# Reshaping a minibinder against a plasmid stabilization protein

The target is a plasmid stabilization protein from Xanthomonadaceae.

Target sequence: MRVYWPPSAHAKPLEIQAYLKEHVPAMAKAVTVALARRALELGHSPAMGRALPRYAPAEVRELLERPYRLIYRVTPTQVDILTVLHYRQLMPSDLTDLQTLSAFGLV

Starting binder: SKREFIDDLIDLADIAEREFVRTGDAEAYEELIRFLERLAEENPDFREEILRVVRYAKRELEALKARNAAQ

Structure prediction before any mutation:
């Protein structure tokens, strides 16, 4: 199954990545690659993430890649990556801006 | 919480380890270790816990490098 990662979903990881990129740029790239590789697994197993029934009738799911999670939608033909969130919503004061989570408003 | 903060650092180190194993390039892992050392200096309340993560990460990186060198 095709995995679609729209530019808008990239923009939100880039805001989180701005802190990492400033302080640990090679690590920031490693995180981006890890998330991309995790997302590609959904092409083979679109139901592997945990369902989020709040968004019914849309099939929205979450897939962990700690400390992050991928939020995605399954359609009959493809997987759409909607956004990336931190696993717990709270970050250390040096690394966290919870406004990033509010900027991921979807569905 | 202090535990949640330390868990996030461990999770990042796990990503760095997996990427080193995949690519053979330790740049991200070494960069993260240096960052954690600075973070320990800047956060006295968390210093000992962060330094435990640093020591563990350094030990794992050395072991992985030695395994690669033995090939």
């Amino acid at each position: 199954m095709r995995v679609y990662w729209p530019p808008s979903a990239h923009a939100k990881p880039l805001e989180i990545q701005a802190y990492l990129k400033e302080h640990v740029p090679a690590m920031a790239k490693a995180v981006t690659v890890a998330l991309a590789r995790r997302a590609l697994e959904l092409g083979h197993s679109p139901a592997m993430g945990r369902a989020l029934p709040r968004y019914a009738p849309a099939e929205v799911r979450e897939l962990l890649e700690r400390p992050y999670r991928l939020i995605y939608r399954v359609t009959p033909t493809q997987v759409d990556i909607l956004t990336v969130l931190h696993y717990r919503q709270l970050m250390p004061s040096d690394l966290t801006d919870l406004q990033t989570l509010s900027a991921f408003g979807l569905v | 919480s202090k535990r949640e903060f330390i868990d996030d650092l461990i999770d990042l180190a796990d990503i760095a380890e997996r990427e080193f194993v995949r690519t053979g390039d330790a740049e991200a892992y070494e960069e993260l270790i240096r960052f954690l050392e600075r973070l320990a200096e800047e956060n006295p309340d968390f210093r000992e816990e962060i330094l435990r993560v640093v020591r563990y990460a350094k030990r794992e990186l050395e072991a992985l490098k030695a395994r690669n060198a033995a090939q």

Every structure and binding effect here is computed rather than measured, and may be mistaken.

## 1. Positions 31 and 43

The binder gets glutamine in place of Glu31 and leucine in place of Asn43. Glu31 rests on the target's Val24, Pro25 and Ala26 and hydrogen-bonds to the backbone of Ala26 and Met27. Asn43, in a loop, has no lasting target contact.

Computed binding goes down, so the starting binder remains the working design. Gln31 loses Pro25 and the Met27 bond, while Leu43 adds no contact. A neutral amide may hold that backbone less well than a carboxylate.

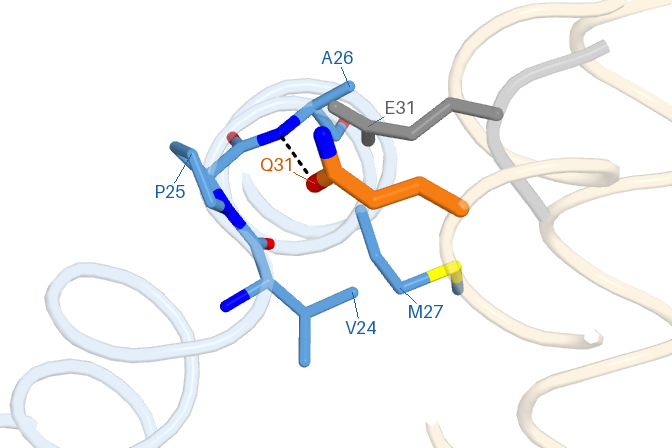
Glutamine (orange) in place of Glu31 (gray), with target residues Val24 to Met27 in blue. The close-ups each come from a single predicted structure, whose polar contacts are dashed; the description keeps to bonds found in a majority of the models.

## 2. Positions 8 and 38

Next come serine in place of Asp8 and proline in place of Arg38. Asp8 hydrogen-bonds to the target's His86 and forms a salt bridge with its Arg88, while Arg38 grazes target His23.

The pair is predicted to be neutral and is not kept. Ser8 makes neither bond, and Pro38 has no firm contact. The binder's Asp7 takes over the Arg88 bridge, which may compensate.

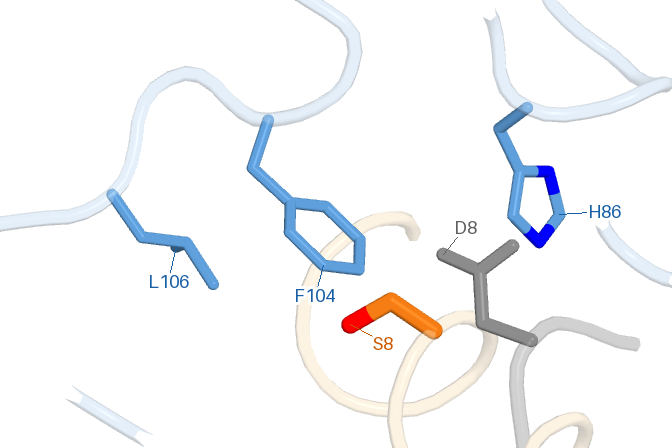
Serine in place of Asp8 near target His86 and Leu106, with the old binder overlaid on the new pose.

## 3. Positions 12 and 32

This design has asparagine in place of Leu12 and valine in place of Leu32. Both leucines lean on the target's Met27, and Leu12 also meets its Pro67.

The swaps are predicted to strengthen binding, and this becomes the working design. The binder shifts, settling Asn12 against the target's Leu20, Val31 and Tyr68, with a hydrogen bond to the tyrosine. Val32 keeps Met27, and binder Phe5 gains target Glu15, Ile16 and Tyr19. A small amide plausibly suits a greasy patch offering a polar partner, though neither swap is tested alone.

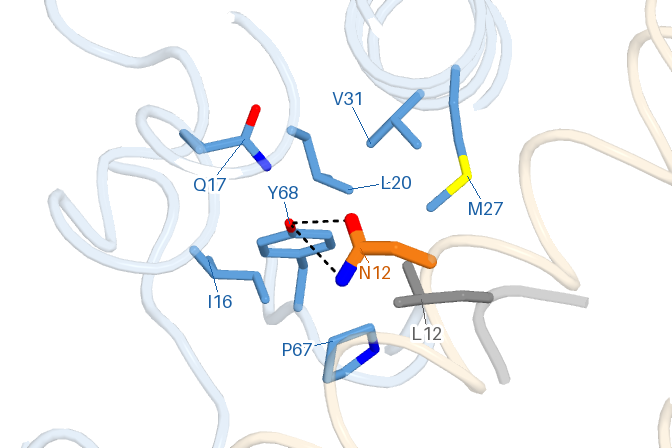
Asparagine in place of Leu12, among target Leu20, Met27, Val31 and Tyr68.

## 4. Positions 12, 15 and 38

The swaps are methionine in place of Asn12, tyrosine in place of Ile15 and methionine in place of Arg38. Asn12 and Ile15 both touch the target's Val31 and Tyr68, while Arg38 skims its His23 and Val24.

Computed binding falls sharply, with no reliable placement of the binder, and the swaps are dropped. Methionine cannot reproduce asparagine's hydrogen bond, and larger side chains at 12 and 15 may crowd the site.

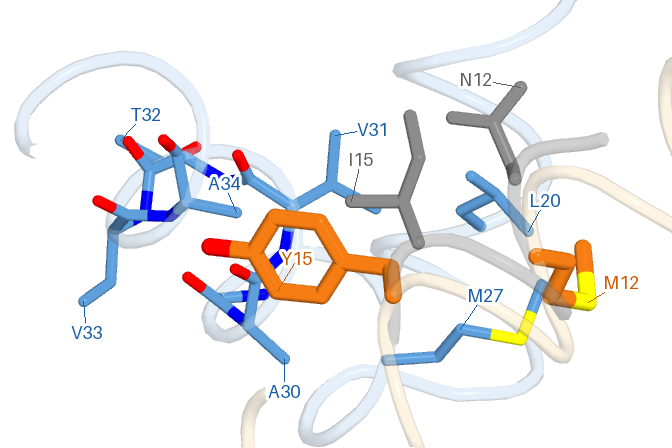
Tyrosine in place of Ile15 and methionine in place of Asn12, overlaid on the earlier pose near target Leu20, Met27 and Val31.

## 5. Positions 8, 22 and 28

Here the binder takes phenylalanine in place of Asp8, glutamate in place of Arg22 and asparagine in place of Ala28. Asp8 contacts the target's Ile16, His86 and Arg88, Arg22 lies against its like-charged Arg37, and Ala28 has no regular partner.

Computed binding hardly moves, so the working design stays. Phe8 covers the same target residues, Asn28 reaches target Ala26, and binder Asp7 and Asp11 bridge to Arg88. Glu22 only brushes Arg37, so reversing the charge may gain little.

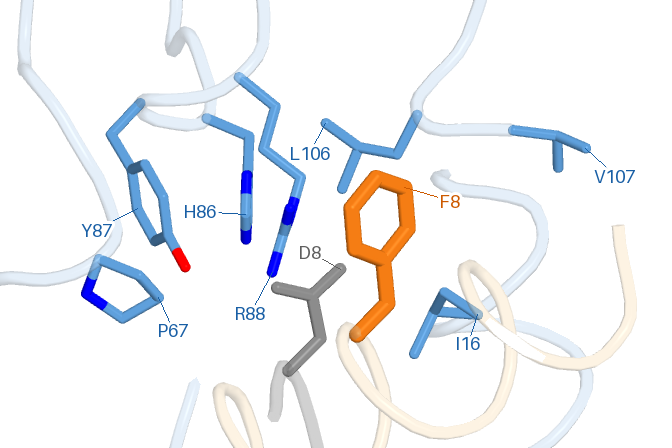
Phenylalanine in place of Asp8, beside target Ile16, His86 and Arg88.

## 6. Positions 5, 8 and 12

This design puts isoleucine in place of Phe5, alanine in place of Asp8 and methionine in place of Asn12. On the target, Phe5 touches Glu15, Ile16 and Tyr19, Asp8 bonds to His86 and Arg88, and Asn12 bonds to Tyr68.

The set is predicted to be very harmful and is discarded. The binder's position is too uncertain to read contacts from. Losing an aromatic ring and polar anchors together may be too much.

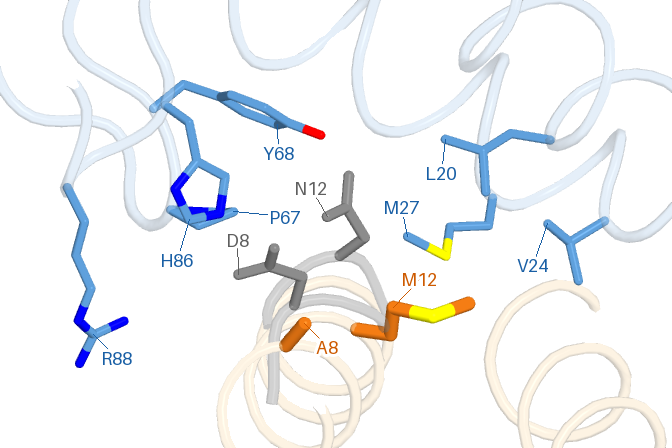
Methionine in place of Asn12 and alanine in place of Asp8, with target Leu20, Tyr68, His86 and Arg88.

## 7. Positions 7, 8 and 28

Glutamate in place of Asp7 joins phenylalanine in place of Asp8 and asparagine in place of Ala28. Of the old residues, only Asp8 consistently touches the target, at Ile16, His86 and Arg88.

This combination is predicted to be beneficial and is carried forward. Glu7 bridges to target Arg88, Phe8 lies against target Lys12, Ile16 and His86, and Asn28 meets target Ala26. Binder Asp14 also pairs with target Arg66. Glutamate's longer reach may preserve the charge pairing while the ring adds packing, but this design also differs from design 5 in retaining Arg22.

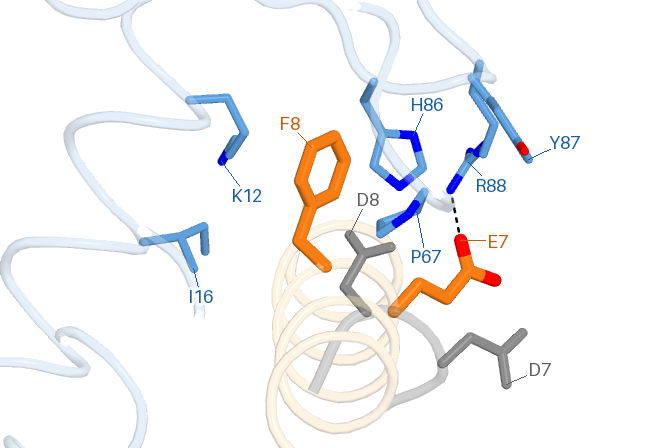
Phenylalanine in place of Asp8 and glutamate in place of Asp7, near target Lys12, Ile16, His86 and Arg88.

## 8. Positions 9, 14 and 38

The binder receives proline in place of Leu9, arginine in place of Asp14 and lysine in place of Arg38. On the target, Leu9 contacts Ile16, Tyr19 and Leu20, Asp14 pairs with Arg66, and Arg38 grazes His23 and Val24.

These swaps are predicted to weaken binding and are left behind. Pro9 keeps only Ile16, Arg14 loses the salt bridge, and Lys38 just brushes target Tyr19. Proline may strain the helix, and Arg66 probably repels the new arginine.

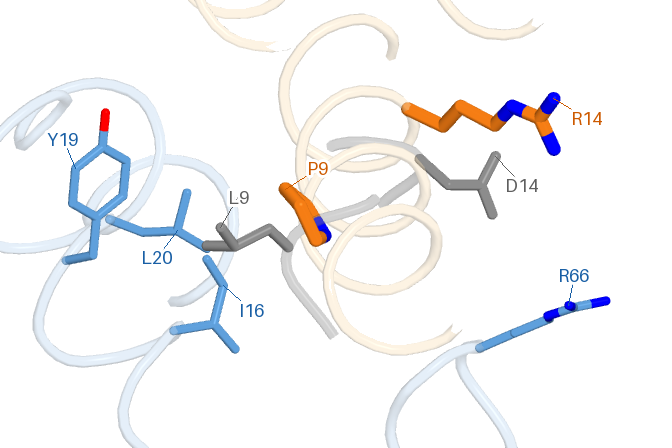
Proline in place of Leu9 and arginine in place of Asp14, with target Ile16, Tyr19, Leu20 and Arg66.

## 9. Positions 11, 28 and 31

Now come methionine in place of Asp11, tyrosine in place of Asn28 and phenylalanine in place of Glu31. On the target, Asp11 touches Pro67 and hydrogen-bonds to His86, Asn28 meets Ala26, and Glu31 skims Val24.

Computed binding drops steeply, and the working design stands. No dependable pose emerges, so contacts cannot explain the result. These polar positions may tolerate added greasy bulk poorly.

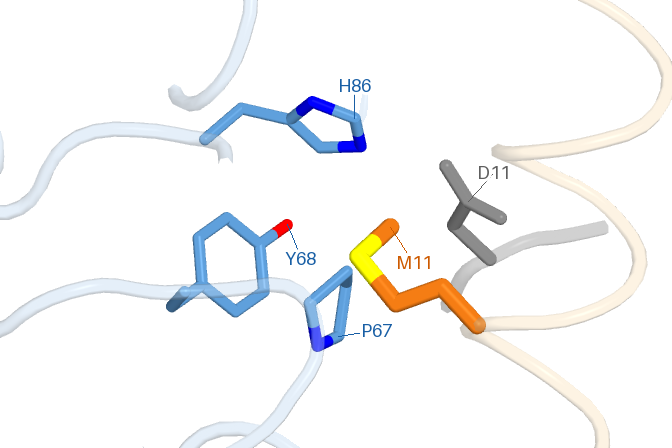
Methionine in place of Asp11, overlaid on the earlier pose beside target Pro67, Tyr68 and His86.

## 10. Positions 5, 15 and 19

This design carries glutamine in place of Phe5, glutamate in place of Ile15 and methionine in place of Glu19. Phe5 touches the target's Glu15, Ile16 and Tyr19. Ile15 sits among its Val31, Ala34, Leu35 and Pro67, and Glu19 bridges to its Arg37.

The trio is predicted to be strongly deleterious and is dropped. Gln5 loses contact, and Met19 touches Arg37 without a salt bridge. The binder's new Glu15 brings charge into a hydrophobic patch beside the target's negative Glu65, probably a costly mismatch.

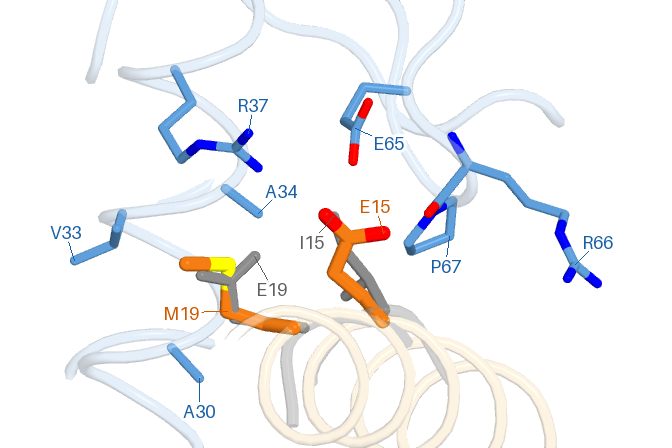
Glutamate in place of Ile15 and methionine in place of Glu19, near target Ala34, Arg37 and Glu65.

## 11. Positions 5, 15 and 60

The swaps are arginine in place of Phe5, leucine in place of Ile15 and lysine in place of Glu60. Phe5 lies by the target's Tyr19 and Ile15 in its Val31 patch, while Glu60 makes no lasting contact.

Computed binding goes up, and all three enter the working design. Leu15 fits against target Val31, Ala34, Glu65, Pro67 and Tyr68. Arg5 only grazes Tyr19, and Lys60 stays off the interface. Leucine's shape may suit the patch better, although its contribution is not isolated.

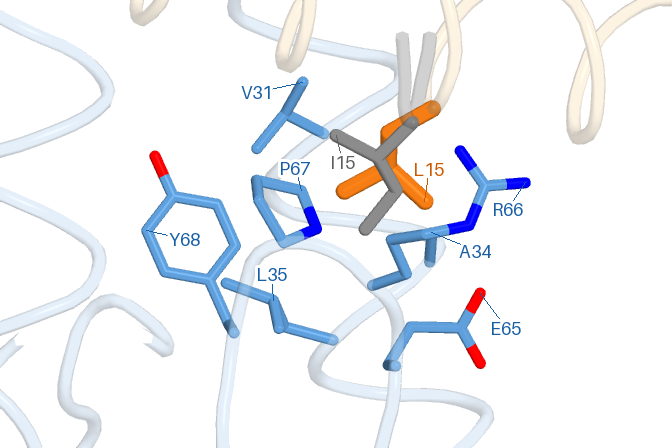
Leucine in place of Ile15, among target Val31, Ala34, Glu65, Pro67 and Tyr68.

## 12. Positions 14, 28 and 35

Here we have threonine in place of Asp14, glutamate in place of Asn28 and tyrosine in place of Phe35. On the target, Asp14 pairs with Arg66, Asn28 touches Ala26, and Phe35 covers His23, Val24 and Met27.

Together they are predicted to be harmful, and none is kept. Glu28 retains Ala26 and Tyr35 hydrogen-bonds to target Tyr19, but Thr14 loses Arg66, as does the binder's Arg18. Those losses may outweigh a new bridge from binder Asp11 to Arg66.

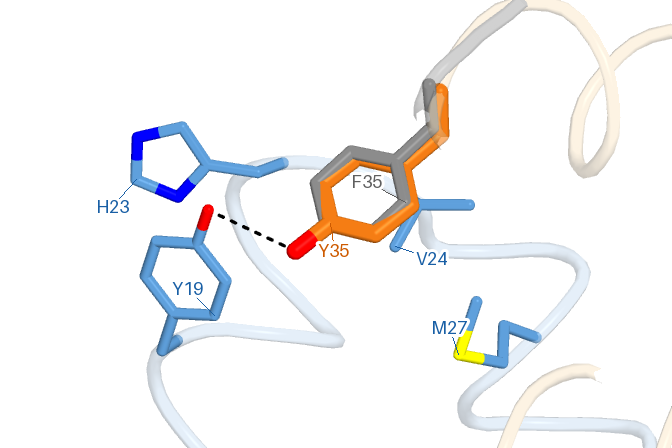
Tyrosine in place of Phe35, with target Tyr19, His23, Val24 and Met27.

## 13. Positions 15 and 35

The binder gets phenylalanine in place of Leu15 and valine in place of Phe35. Leu15 fills the target's Val31 patch, and Phe35 spans its His23, Val24 and Met27.

This pair is predicted to weaken binding greatly and is set aside. Val35 loses Met27, while Phe15 trades target Glu65 and Tyr68 for Met27 and Ala30. Binder Asn12 no longer nestles against target Leu20, Val31 and Tyr68, suggesting that the bulky ring disturbs its neighbor.

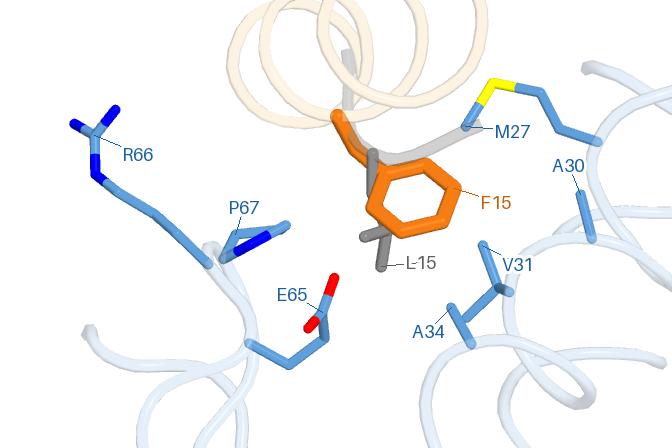
Phenylalanine in place of Leu15, near target Met27, Ala30, Val31 and Pro67.

## 14. Positions 8 and 15

Two starting residues return, with aspartate in place of Phe8 and isoleucine in place of Leu15. Phe8 touches the target's Tyr19 and His86, and Leu15's partners include target Ala34 and Pro67.

Computed binding declines, so the working design holds. Asp8 regains its bonds to target His86 and Arg88, but Ile15 misses Ala34 and Pro67. The restored polar bonds apparently do not repay the lost packing.

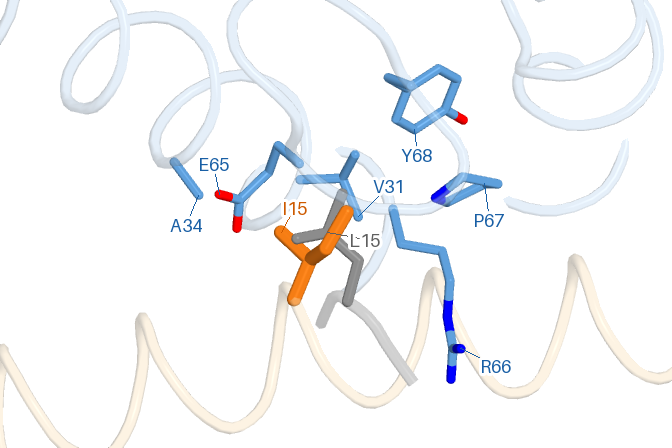
Isoleucine in place of Leu15, with target Val31, Ala34, Pro67 and Tyr68.

## 15. Positions 8, 12 and 28

This design uses tyrosine in place of Phe8, glutamate in place of Asn12 and alanine in place of Asn28. On the target, Phe8 meets Tyr19 and His86, Asn12 meets Leu20, Val31 and Tyr68, and Asn28 meets Ala26.

The swaps are predicted to be highly deleterious and are discarded. The binder shifts, with Tyr8 against target Ile16, His86 and Arg88, and Ala28 adding target Met27. Glu12 still bonds to Tyr68, but binder Leu15 loses target Ala34 and Glu65. A longer, charged residue at 12 may be hard to bury.

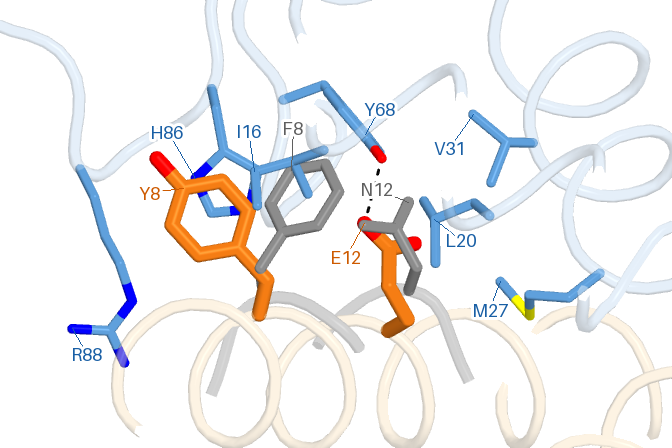
Glutamate in place of Asn12 and tyrosine in place of Phe8, near target Leu20, Tyr68 and His86.

## 16. Positions 22 and 31

The swaps are leucine in place of Arg22 and phenylalanine in place of Glu31. Arg22 lies against the target's Arg37, and Glu31 against its Val24.

Computed binding goes down, and neither is adopted. Leu22 scarcely reaches Arg37, and Phe31 finds no stable partner. Lost packing may cost more than relieving the charge repulsion saves.

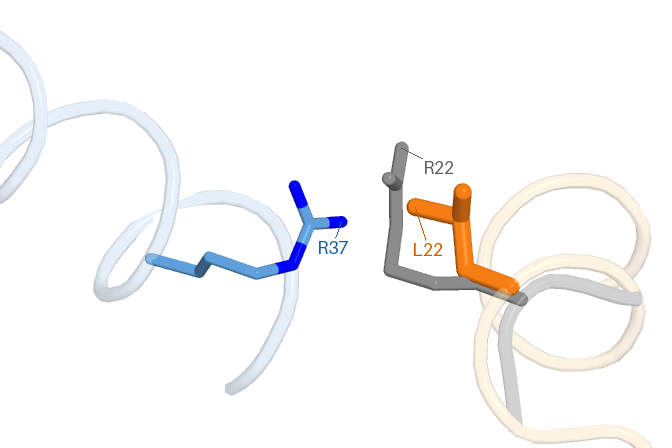
Leucine in place of Arg22, beside target Arg37.

## What this target wants

Design 11 is the best overall, with predicted binding far better than the start. It carries Arg5, Glu7, Phe8, Asn12, Leu15, Asn28, Val32 and Lys60.

Final binder: SKRERIEFLIDNADLAEREFVRTGDAENYEEVIRFLERLAEENPDFREEILRVVRYAKRKLEALKARNAAQ

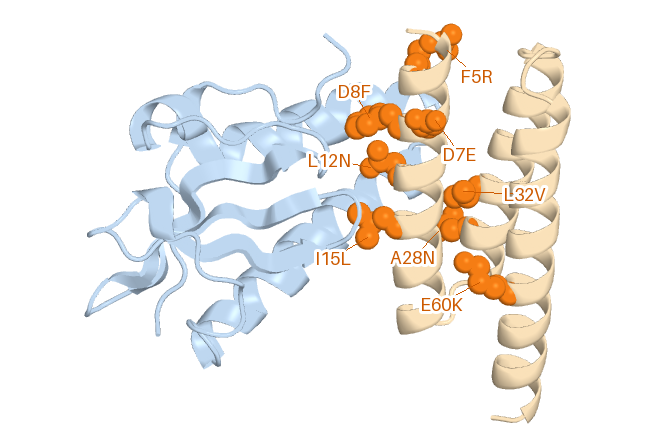
The final complex, with the target pale blue, the binder pale orange and side chains changed from the start as orange spheres.

The predictions favor an interface carried mainly by the binder's first helix, though grouped swaps make each preference an inference. At its center, they favor a small neutral amide at 12 to hydrogen-bond with target Tyr68, and leucine at 15 against target Val31, Ala34 and Pro67. The binder's hydrophobic Phe8, Leu9 and second-helix Phe35 extend the packing.

Around that core, the predictions favor complementary charges. Binder Glu7, Asp14 and Glu19 pair with target Arg88, Arg66 and Arg37 respectively, and binder Arg18 pairs with target Glu65.

They disfavor designs with methionine or glutamate at 12, an aromatic ring or negative charge at 15, proline at 9, no acid at 14, or phenylalanine at 31.